Scientist: The surface this minibinder covers is largely β-sheet, with neighboring loops and helices, on a zeta toxin domain-containing protein.

The target sequence is: MPFINADEIQRHRWPDEIDNPQRSYEAATIAATQRETMIRQGRSFATETVFSHPSKLELIRQAQHQGFMVALYHIHVATPELAAMRVETRRQLGGHDVPVDKLYSRFPRTLTYLREAVRLAERALVFDNSRIGKTHRHLLSLSHGLVTRLSEDLPDWALAQYGPEIRRYRGET

The starting binder is: MDEEFLELVFKSINEKAEKKGIPTENKPGNESIKKFIKESFEEIEKLKKKYKVKKIKKIWIFVIL

The two are predicted to dock like this:
């Protein structure tokens, strides 16, 4: 089964330019063209992407219109502590005039689009893989944004990201 | 389920984790993630009957954050 991954495209075509932003853009364009071709041909595939742009939501809608079933896997590998350290390091090394809260505002767009993608997908599965030295774990499953399975132990980031969906599942008590 | 495909997915998970500074060498549960992905593929196959389609075209989207 094809696995369309822009980082692998870049690594294969330009092995000496893994940090070159122009090649990253070119690889993402190639990946986008490959996905569109597979959808047009009615061919099943897997892909890795982030939802940093609304065009990724349109990809899902177009695929569903063409009769594709969409499954989405959210694997969360970041920790809040590590994310804060990277923001502070950026302030100290090269971005000292960029406020911490402005850097955080860049993250909500990706997470906002991801939540919308979860609402569109026929199935979505969410994992916590962010805890150092701890077991990877499934947190929740959804179908068209409706929770179908929910862990009893939810980290704060999951409650923040999927709060409305979780509250709907739990109802009012 | 194609084991080569699962290895590519797992490679991507580990690479993203390492880029974010999360150690991967001794992280438990790699087989648990693979098992859960396999189970979700089987669940989607069962949806064939629910949607009354003879052939299901599928997209699996992995978002590693």
């Amino acid at each position: 089964m094809p696995f369309i991954n822009a980082d692998e495209i870049q690594r294969h075509r330009w092995p000496d330019e893994i940090d070159n932003p122009q090649r990253s853009y070119e690889a993402a364009t190639i990946a986008a063209t490959q996905r569109e071709t597979m959808i047009r041909q009615g061919r099943s595939f897997a892909t890795e992407t982030v939802f940093s742009h609304p065009s990724k939501l349109e990809l899902i809608r177009q695929a569903q219109h063409q009769g594709f079933m969409v499954a989405l896997y959210h694997i969360h590998v970041a920790t809040p502590e590590l994310a804060a350290m990277r923001v502070e390091t950026r302030r100290q090394l090269g971005g000292h005039d960029v406020p911490v809260d402005k850097l955080y505002s860049r993250f909500p767009r990706t997470l906002t689009y991801l939540r919308e993608a979860v609402r569109l997908a026929e199935r979505a599965l969410v994992f916590d893989n962010s805890r150092i030295g701890k077991t990877h774990r499934h947190l929740l499953s959804l179908s068209h944004g409706l929770v179908t399975r929910l862990s009893e132990d939810l980290p704060d980031w999951a409650l923040a990201q999927y709060g409305p969906e979780i509250r709907r599942y739990r109802g009012e008590t | 389920m194609d084991e080569e495909f699962l290895e590519l997915v797992f490679k991507s998970i580990n690479e993203k984790a390492e880029k974010k500074g999360i150690p991967t060498e001794n992280k438990p549960g790699n087989e648990s993630i693979k098992k859960f992905i396999k189970e979700s593929f089987e669940e989607i196959e069962k949806l064939k009957k629910k949607y009354k389609v003879k052939k299901i075209k599928k997209i699996w989207i992995f978002v590693i954050l």

How do they fit together?

Colleague: Every structure and binding effect here is predicted, not measured. The binder's C-terminal strand lies between two target strands, hydrogen bonding to the backbone around F45 and T47 on one side and M69 to I75 on the other. Its first helix covers target F3 and reaches E8 and R11, while its second crosses Y73, L125 and F127. Each round mutates the binder and is compared with the incumbent, the best design so far.

Scientist: Round one combines I37→V, I59→S and F62→M. In the second helix, I37 touches target Y73; on the strand, I59 rests against target I39, F45 and F68, and F62 against Y73. What happens?

Colleague: The calculation disfavors the set. The binder docks differently, with V37 on target F3 and A46, and M62 on A46 and Y73. S59 keeps F68 and hydrogen bonds to the backbone of target G42, but leaves I39 and F45. Serine may suit that greasy patch poorly, though the three mutations cannot be separated.

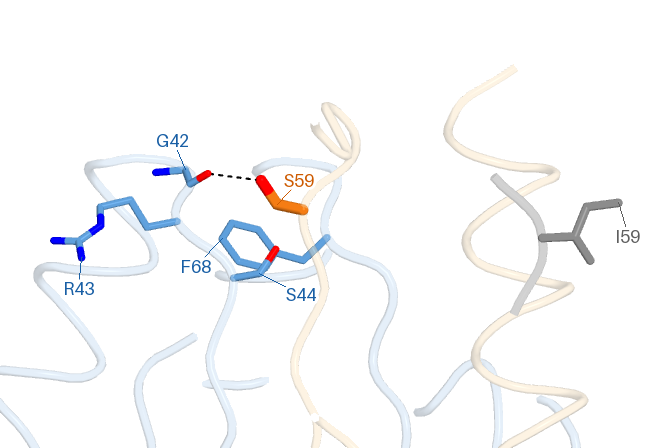
I59→S near target G42, S44 and F68, with the old binder overlaid on the new pose, the old side chain gray, the new one orange and target residues blue. Only one of the repeated predictions is pictured each time, with dashes for its possible hydrogen bonds; the text counts only contacts that most of the models share.

Scientist: Next come F5→Y, F41→L and I59→V. F5, in the first helix, touches target M1, F3 and A46; F41, in the second, touches M1 and Y73; I59 has its nonpolar patch.

Colleague: Together they are expected to hurt. Y5 adds target P2, but L41 finds no lasting partner and V59 no longer reaches I39. The smaller side chains probably cover less hydrophobic surface.

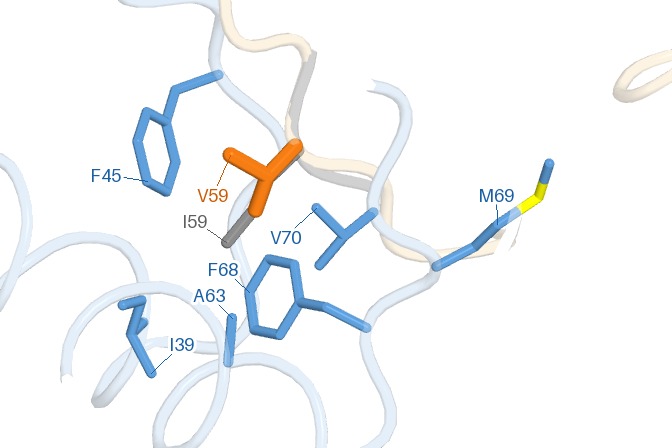
I59→V with target I39, F45 and F68.

Scientist: What about I22→K, I33→A and V63→I? Loop residue I22 touches target A78, helical I33 touches H136, and strand residue V63 sits against F51, L72 and L114.

Colleague: That is predicted to be strongly deleterious. No reliable binding mode emerges, so there are no new contacts to show which mutation matters.

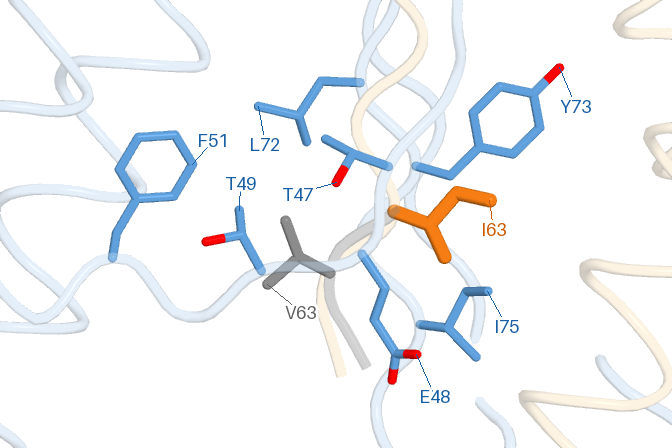
V63→I with target F51, L72 and Y73.

Scientist: And I61→M alone? This strand residue contacts the target's T47, F51, I60 and V70.

Colleague: It is predicted to be neutral, so the incumbent stays. Methionine keeps the same partners and the backbone bonds to target A71 and Y73, suggesting that a flexible hydrophobic chain serves about as well as a branched one.

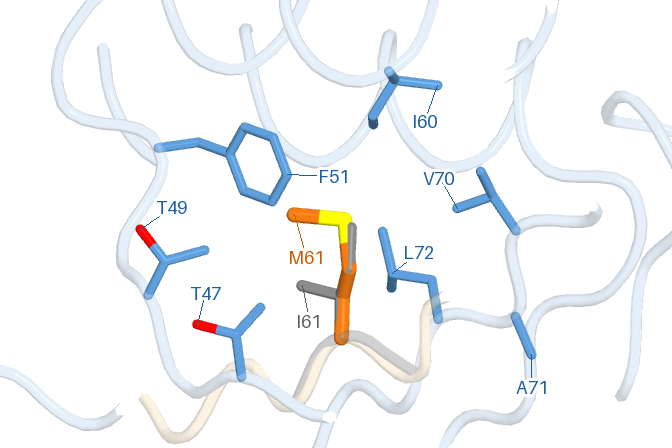
M61 replacing I61 among target T47, F51, I60 and V70.

Scientist: Round five is E15→D, in the first helix. The glutamate forms a salt bridge with target R11 but lies near the like charge of target E8.

Colleague: The calculation is essentially indifferent, and E15 is retained. The shorter aspartate has no persistent contact, so lost attraction and relieved repulsion may cancel.

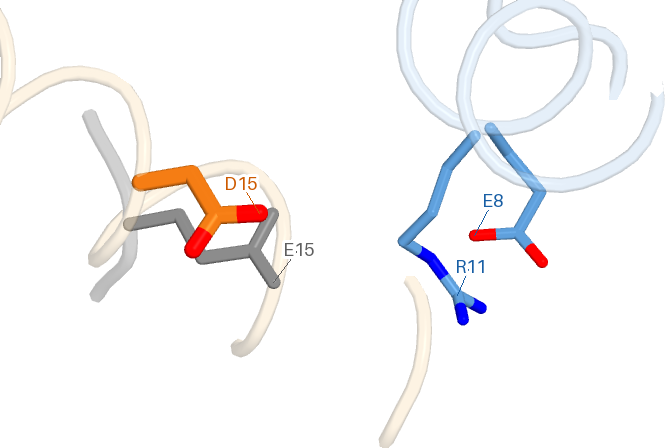
E15→D beside target E8 and R11.

Scientist: Now G21→F, I22→D and F36→N. Loop residue G21 has no regular partner, I22 touches target A78, and F36, in the second helix, lies on target F127 and H138.

Colleague: The combination is heavily disfavored. The binder cannot be placed with confidence. Losing an aromatic contact or a flexible glycine could contribute, but both are guesses.

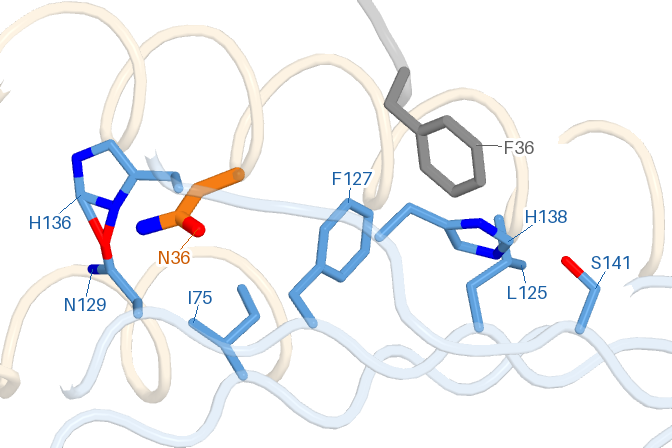
F36→N overlaid on the earlier pose, near target L125, F127 and H138.

Scientist: How do G29→S, K58→T and I59→E fare? G29, in the loop, grazes target H136. K58 bonds through its backbone to target S44 and F45, and I59 contacts I39, F45 and F68.

Colleague: They are expected to hurt badly. The docking becomes uncertain. Burying a carboxylate among I59's nonpolar partners would be costly, which is one plausible cause.

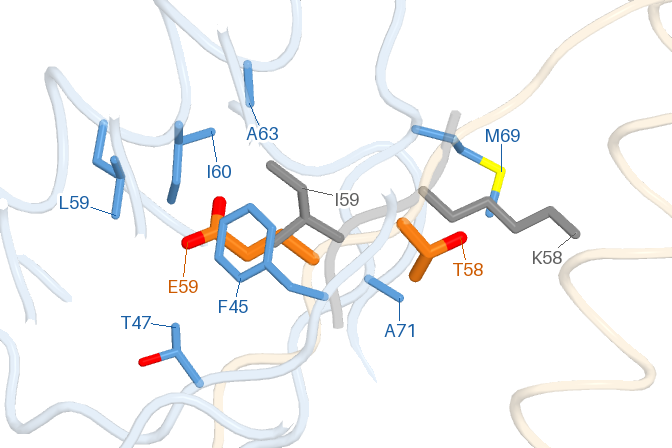
I59→E and K58→T with target F45, T47 and M69.

Scientist: Round eight has K11→R, K20→D and K57→L. In the first helix, K11 pairs with target E8 near target R11, and K20 brushes V77 and A78. Just before the strand, K57 touches target G42, G67 and F68 and hydrogen bonds to Q66's backbone.

Colleague: This set is predicted to be deleterious. The binder shifts. Its new arginine keeps the E8 bridge, D20 only skims target R86 and R90, and L57 moves onto F45 and V70. Leucine cannot make lysine's side-chain hydrogen bond, which may contribute to the shift.

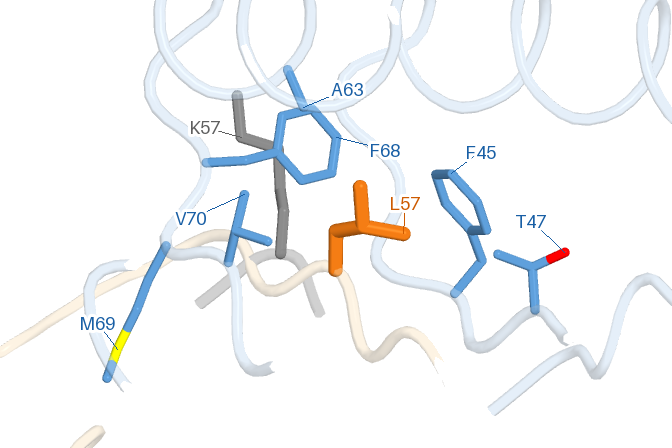
K57→L near target F45, F68 and V70, with the old binder overlaid on the new pose.

Scientist: Then I22→N, G29→S and F62→Y? The originals touch target A78, H136 (faintly) and Y73, respectively.

Colleague: They are disfavored. With no trustworthy pose, the contacts offer no explanation.

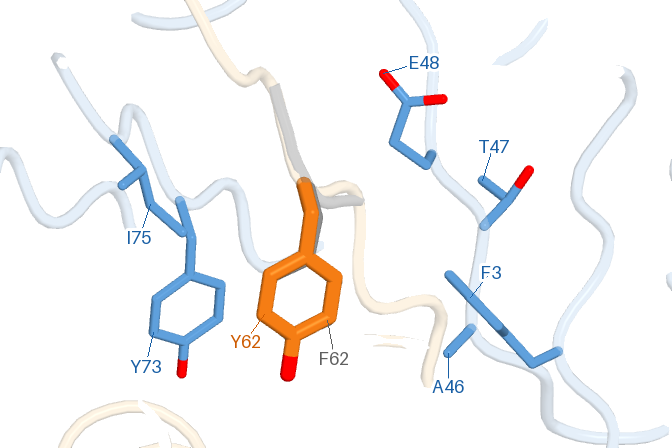
F62→Y with target F3, A46 and Y73.

Scientist: Round ten brings G29→D, W60→I and L65→I. G29 again grazes target H136. On the strand, W60 covers target M1, F45, A46 and Y73, and L65 makes backbone bonds to I75, V77 and A78.

Colleague: The calculation favors this set, and all three enter the incumbent. D29 forms a salt bridge with target R137 and a backbone bond to N129. Binder I60 keeps A46, Y73 and the strand pairing, while I65 adds packing against target H74 and H76. Isoleucine's β-branching suits strands and may steady this one, but no mutation can be credited alone.

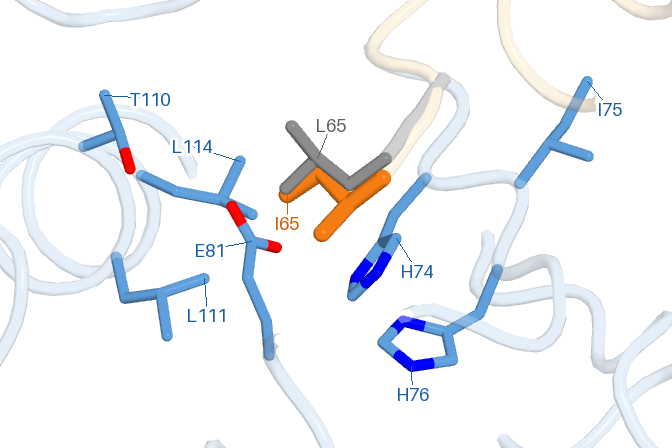
L65→I with target H74, I75 and H76.

Scientist: From that design, what of D2→S, K11→W and F62→A? D2, near the N-terminus, hardly reaches target M1. K11 pairs with target E8, and F62 now lies against E48, Y73 and I75.

Colleague: A large loss in binding is predicted. No dependable complex forms in the model. Removing the ring at 62 might leave a cavity, though the lost salt bridge could matter too.

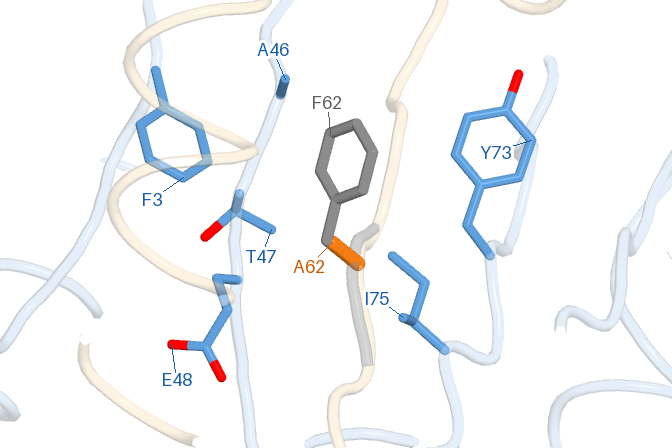
F62→A with target E48, Y73 and I75.

Scientist: And E25→S? This loop glutamate only brushes target I132.

Colleague: It is expected to hurt. Serine has no stable partner, while the binder gains contacts elsewhere, including a bridge from E39 to target R149. The contacts do not explain the decline.

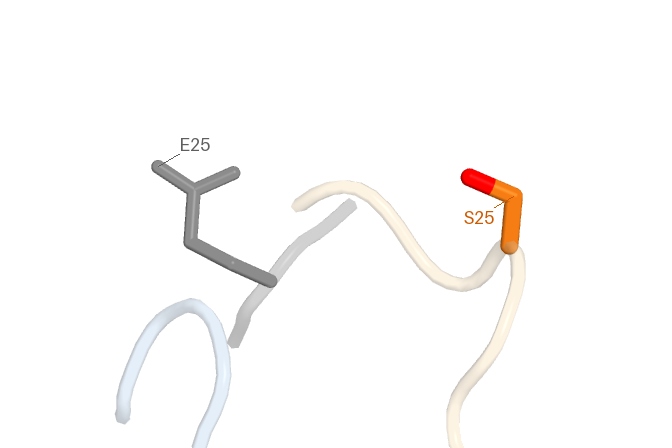
E25→S with the old binder overlaid on the new pose and no target residue near enough to draw.

Scientist: What does D2→T do, given the aspartate's slight contact with target M1?

Colleague: The calculation disfavors it. T2 makes no lasting contact, and distant binder I61 loses target T47. Aspartate often stabilizes the start of a helix, but threonine can too, so the cause is unclear.

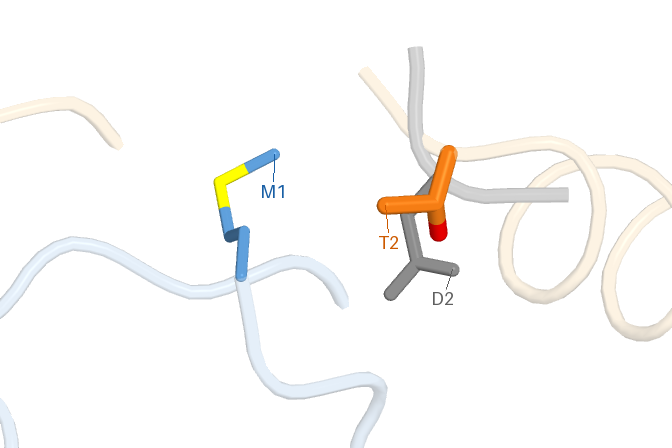
D2→T beside target M1.

Scientist: Round fourteen changes the strand with I61→P, V63→H and I65→Y. I61 touches the target's T47, F51 and I60; V63 touches F51, L72 and L114; I65 touches H74 and H76.

Colleague: These are strongly disfavored. The binder's placement is unresolved. Proline lacks the backbone NH needed for strand pairing, making it a suspect, although both other side chains also grow.

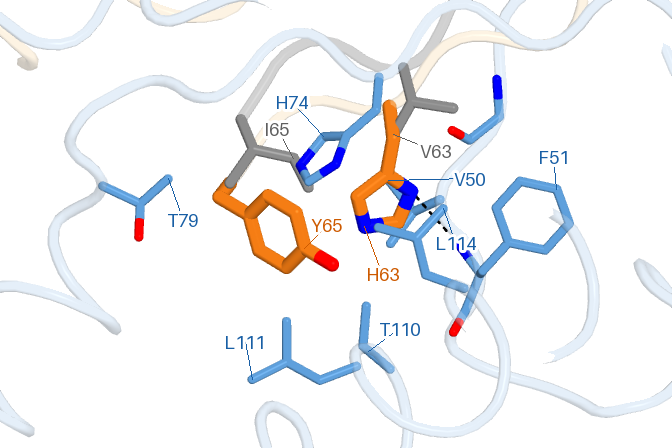
I65→Y and V63→H near target F51, H74 and L114.

Scientist: Next are I22→E, F36→K and I59→V. I22 now contacts target V77 and A78, F36 covers Y73, L125, F127 and H138, and I59 still meets I39, F45 and F68.

Colleague: The prediction is deleterious. The binder slips, and V59 bonds to the backbone at target S44 and F45 instead of M69 and A71. E22 scarcely reaches A78, and K36 keeps F127 and H138 but approaches positively charged R149. Charges probably fit these sites poorly, though the valine may share responsibility.

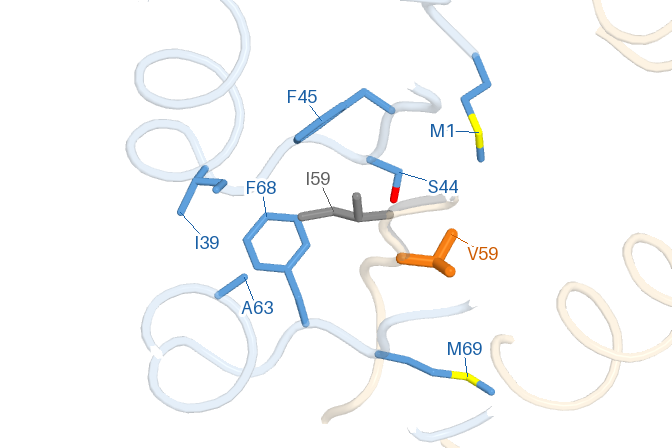
I59→V with target S44, F45 and F68.

Scientist: How about I37→K alone, where the isoleucine rests on target Y73?

Colleague: That is expected to hurt. Lysine makes no sustained contact, the binder shifts, and its F36 loses target H138. Hydrophobic packing on the tyrosine seems to help seat the second helix.

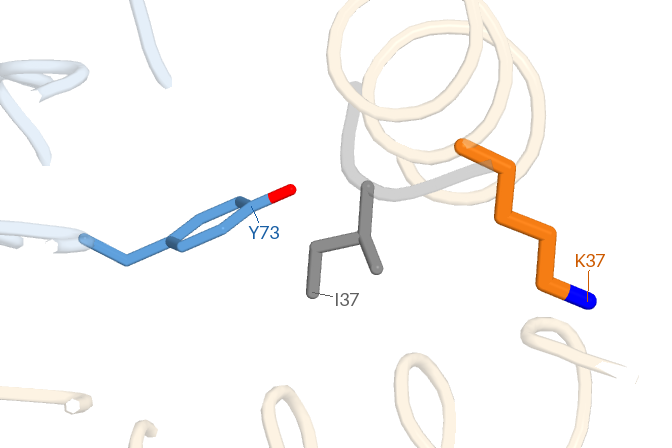
I37→K beside target Y73.

Scientist: Round seventeen is K57→E. The lysine lies along target G42, G67 and F68 and bonds to Q66's backbone.

Colleague: The charge reversal is disfavored. E57 only skims target S44. Binder K58 takes over the G42, G67 and Q66 contacts, giving up its own backbone bonds to S44 and F45. As in the round with leucine here, a neighboring lysine steps in, suggesting that this site wants a hydrogen bond donor.

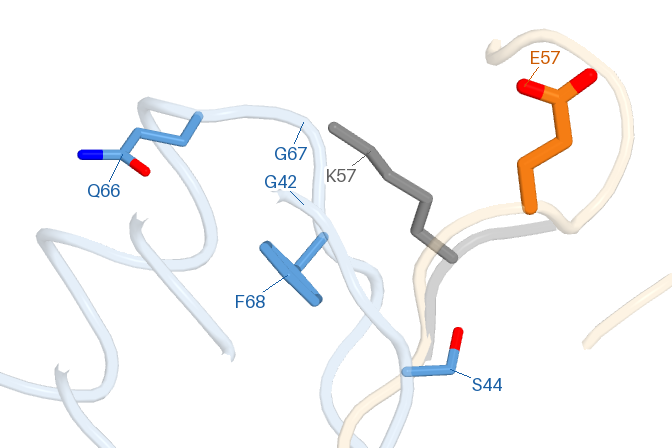
K57→E with target G42, S44 and Q66.

Scientist: What about S40→F? In the second helix, this serine touches target Y73 and hydrogen bonds to it.

Colleague: It is predicted to be strongly beneficial and joins the incumbent. F40 spreads over target M69, A71 and R123. Binder F36 now bonds to Y73 through its backbone, while F41 gains target M1 and L47 gains M69. The ring probably covers nonpolar surface that serine cannot reach, with the lost hydrogen bond replaced nearby.

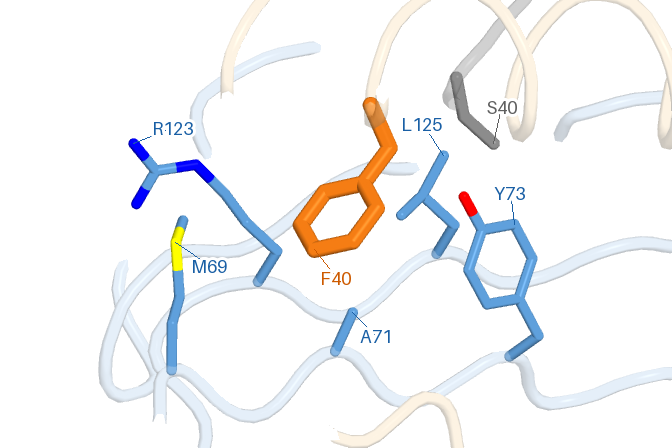
S40→F with target M69, A71, Y73 and R123.

Scientist: And V63→W? The valine sits against target F51, L72 and L114.

Colleague: Tryptophan is expected to hurt. It keeps the backbone bonds and adds target V50 and T110, but loses L72, while binder I65 loses H74. The ring may be too bulky to sit where valine does, despite its extra contacts.

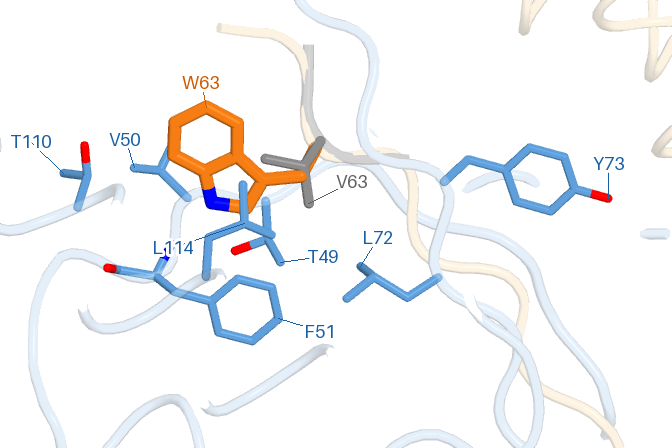
V63→W among target V50, F51, L72, T110 and L114.

Scientist: Which design comes out best overall?

Colleague: The one carrying G29→D, S40→F, W60→I and L65→I, which the calculation greatly favors over the start, with a confidently modelled interface.

Its sequence is: MDEEFLELVFKSINEKAEKKGIPTENKPDNESIKKFIKEFFEEIEKLKKKYKVKKIKKIIIFVII

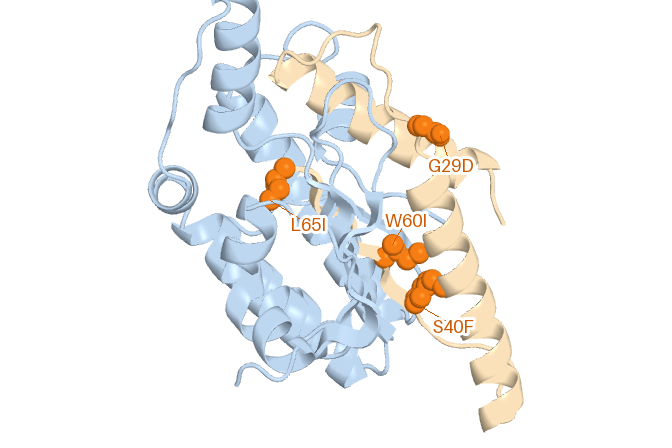
The final complex, with the target pale blue, the binder pale orange and side chains that differ from the start as orange spheres.

Scientist: So what does this target want from a binder?

Colleague: The predictions favor a strand paired with the target on both edges, with hydrophobic side chains from binder 59 to 65. Isoleucine or methionine serves at 61, valine is preferred to tryptophan at 63, and lysine at 57 reaches the backbone of target Q66. On the second helix, they favor isoleucine at 37 against target Y73 and, most clearly, phenylalanine at 40 over M69, A71 and R123.

Evidence for keeping I22, F36, I59 and F62 comes only from combined mutations, as does support for D29, I60 and I65, and the bridge from D29 to target R137 is absent from the final model. The predictions argue against charges on the nonpolar patches, proline in the strand, and assuming that lightly contacting residues such as binder D2 and E25 are free to change.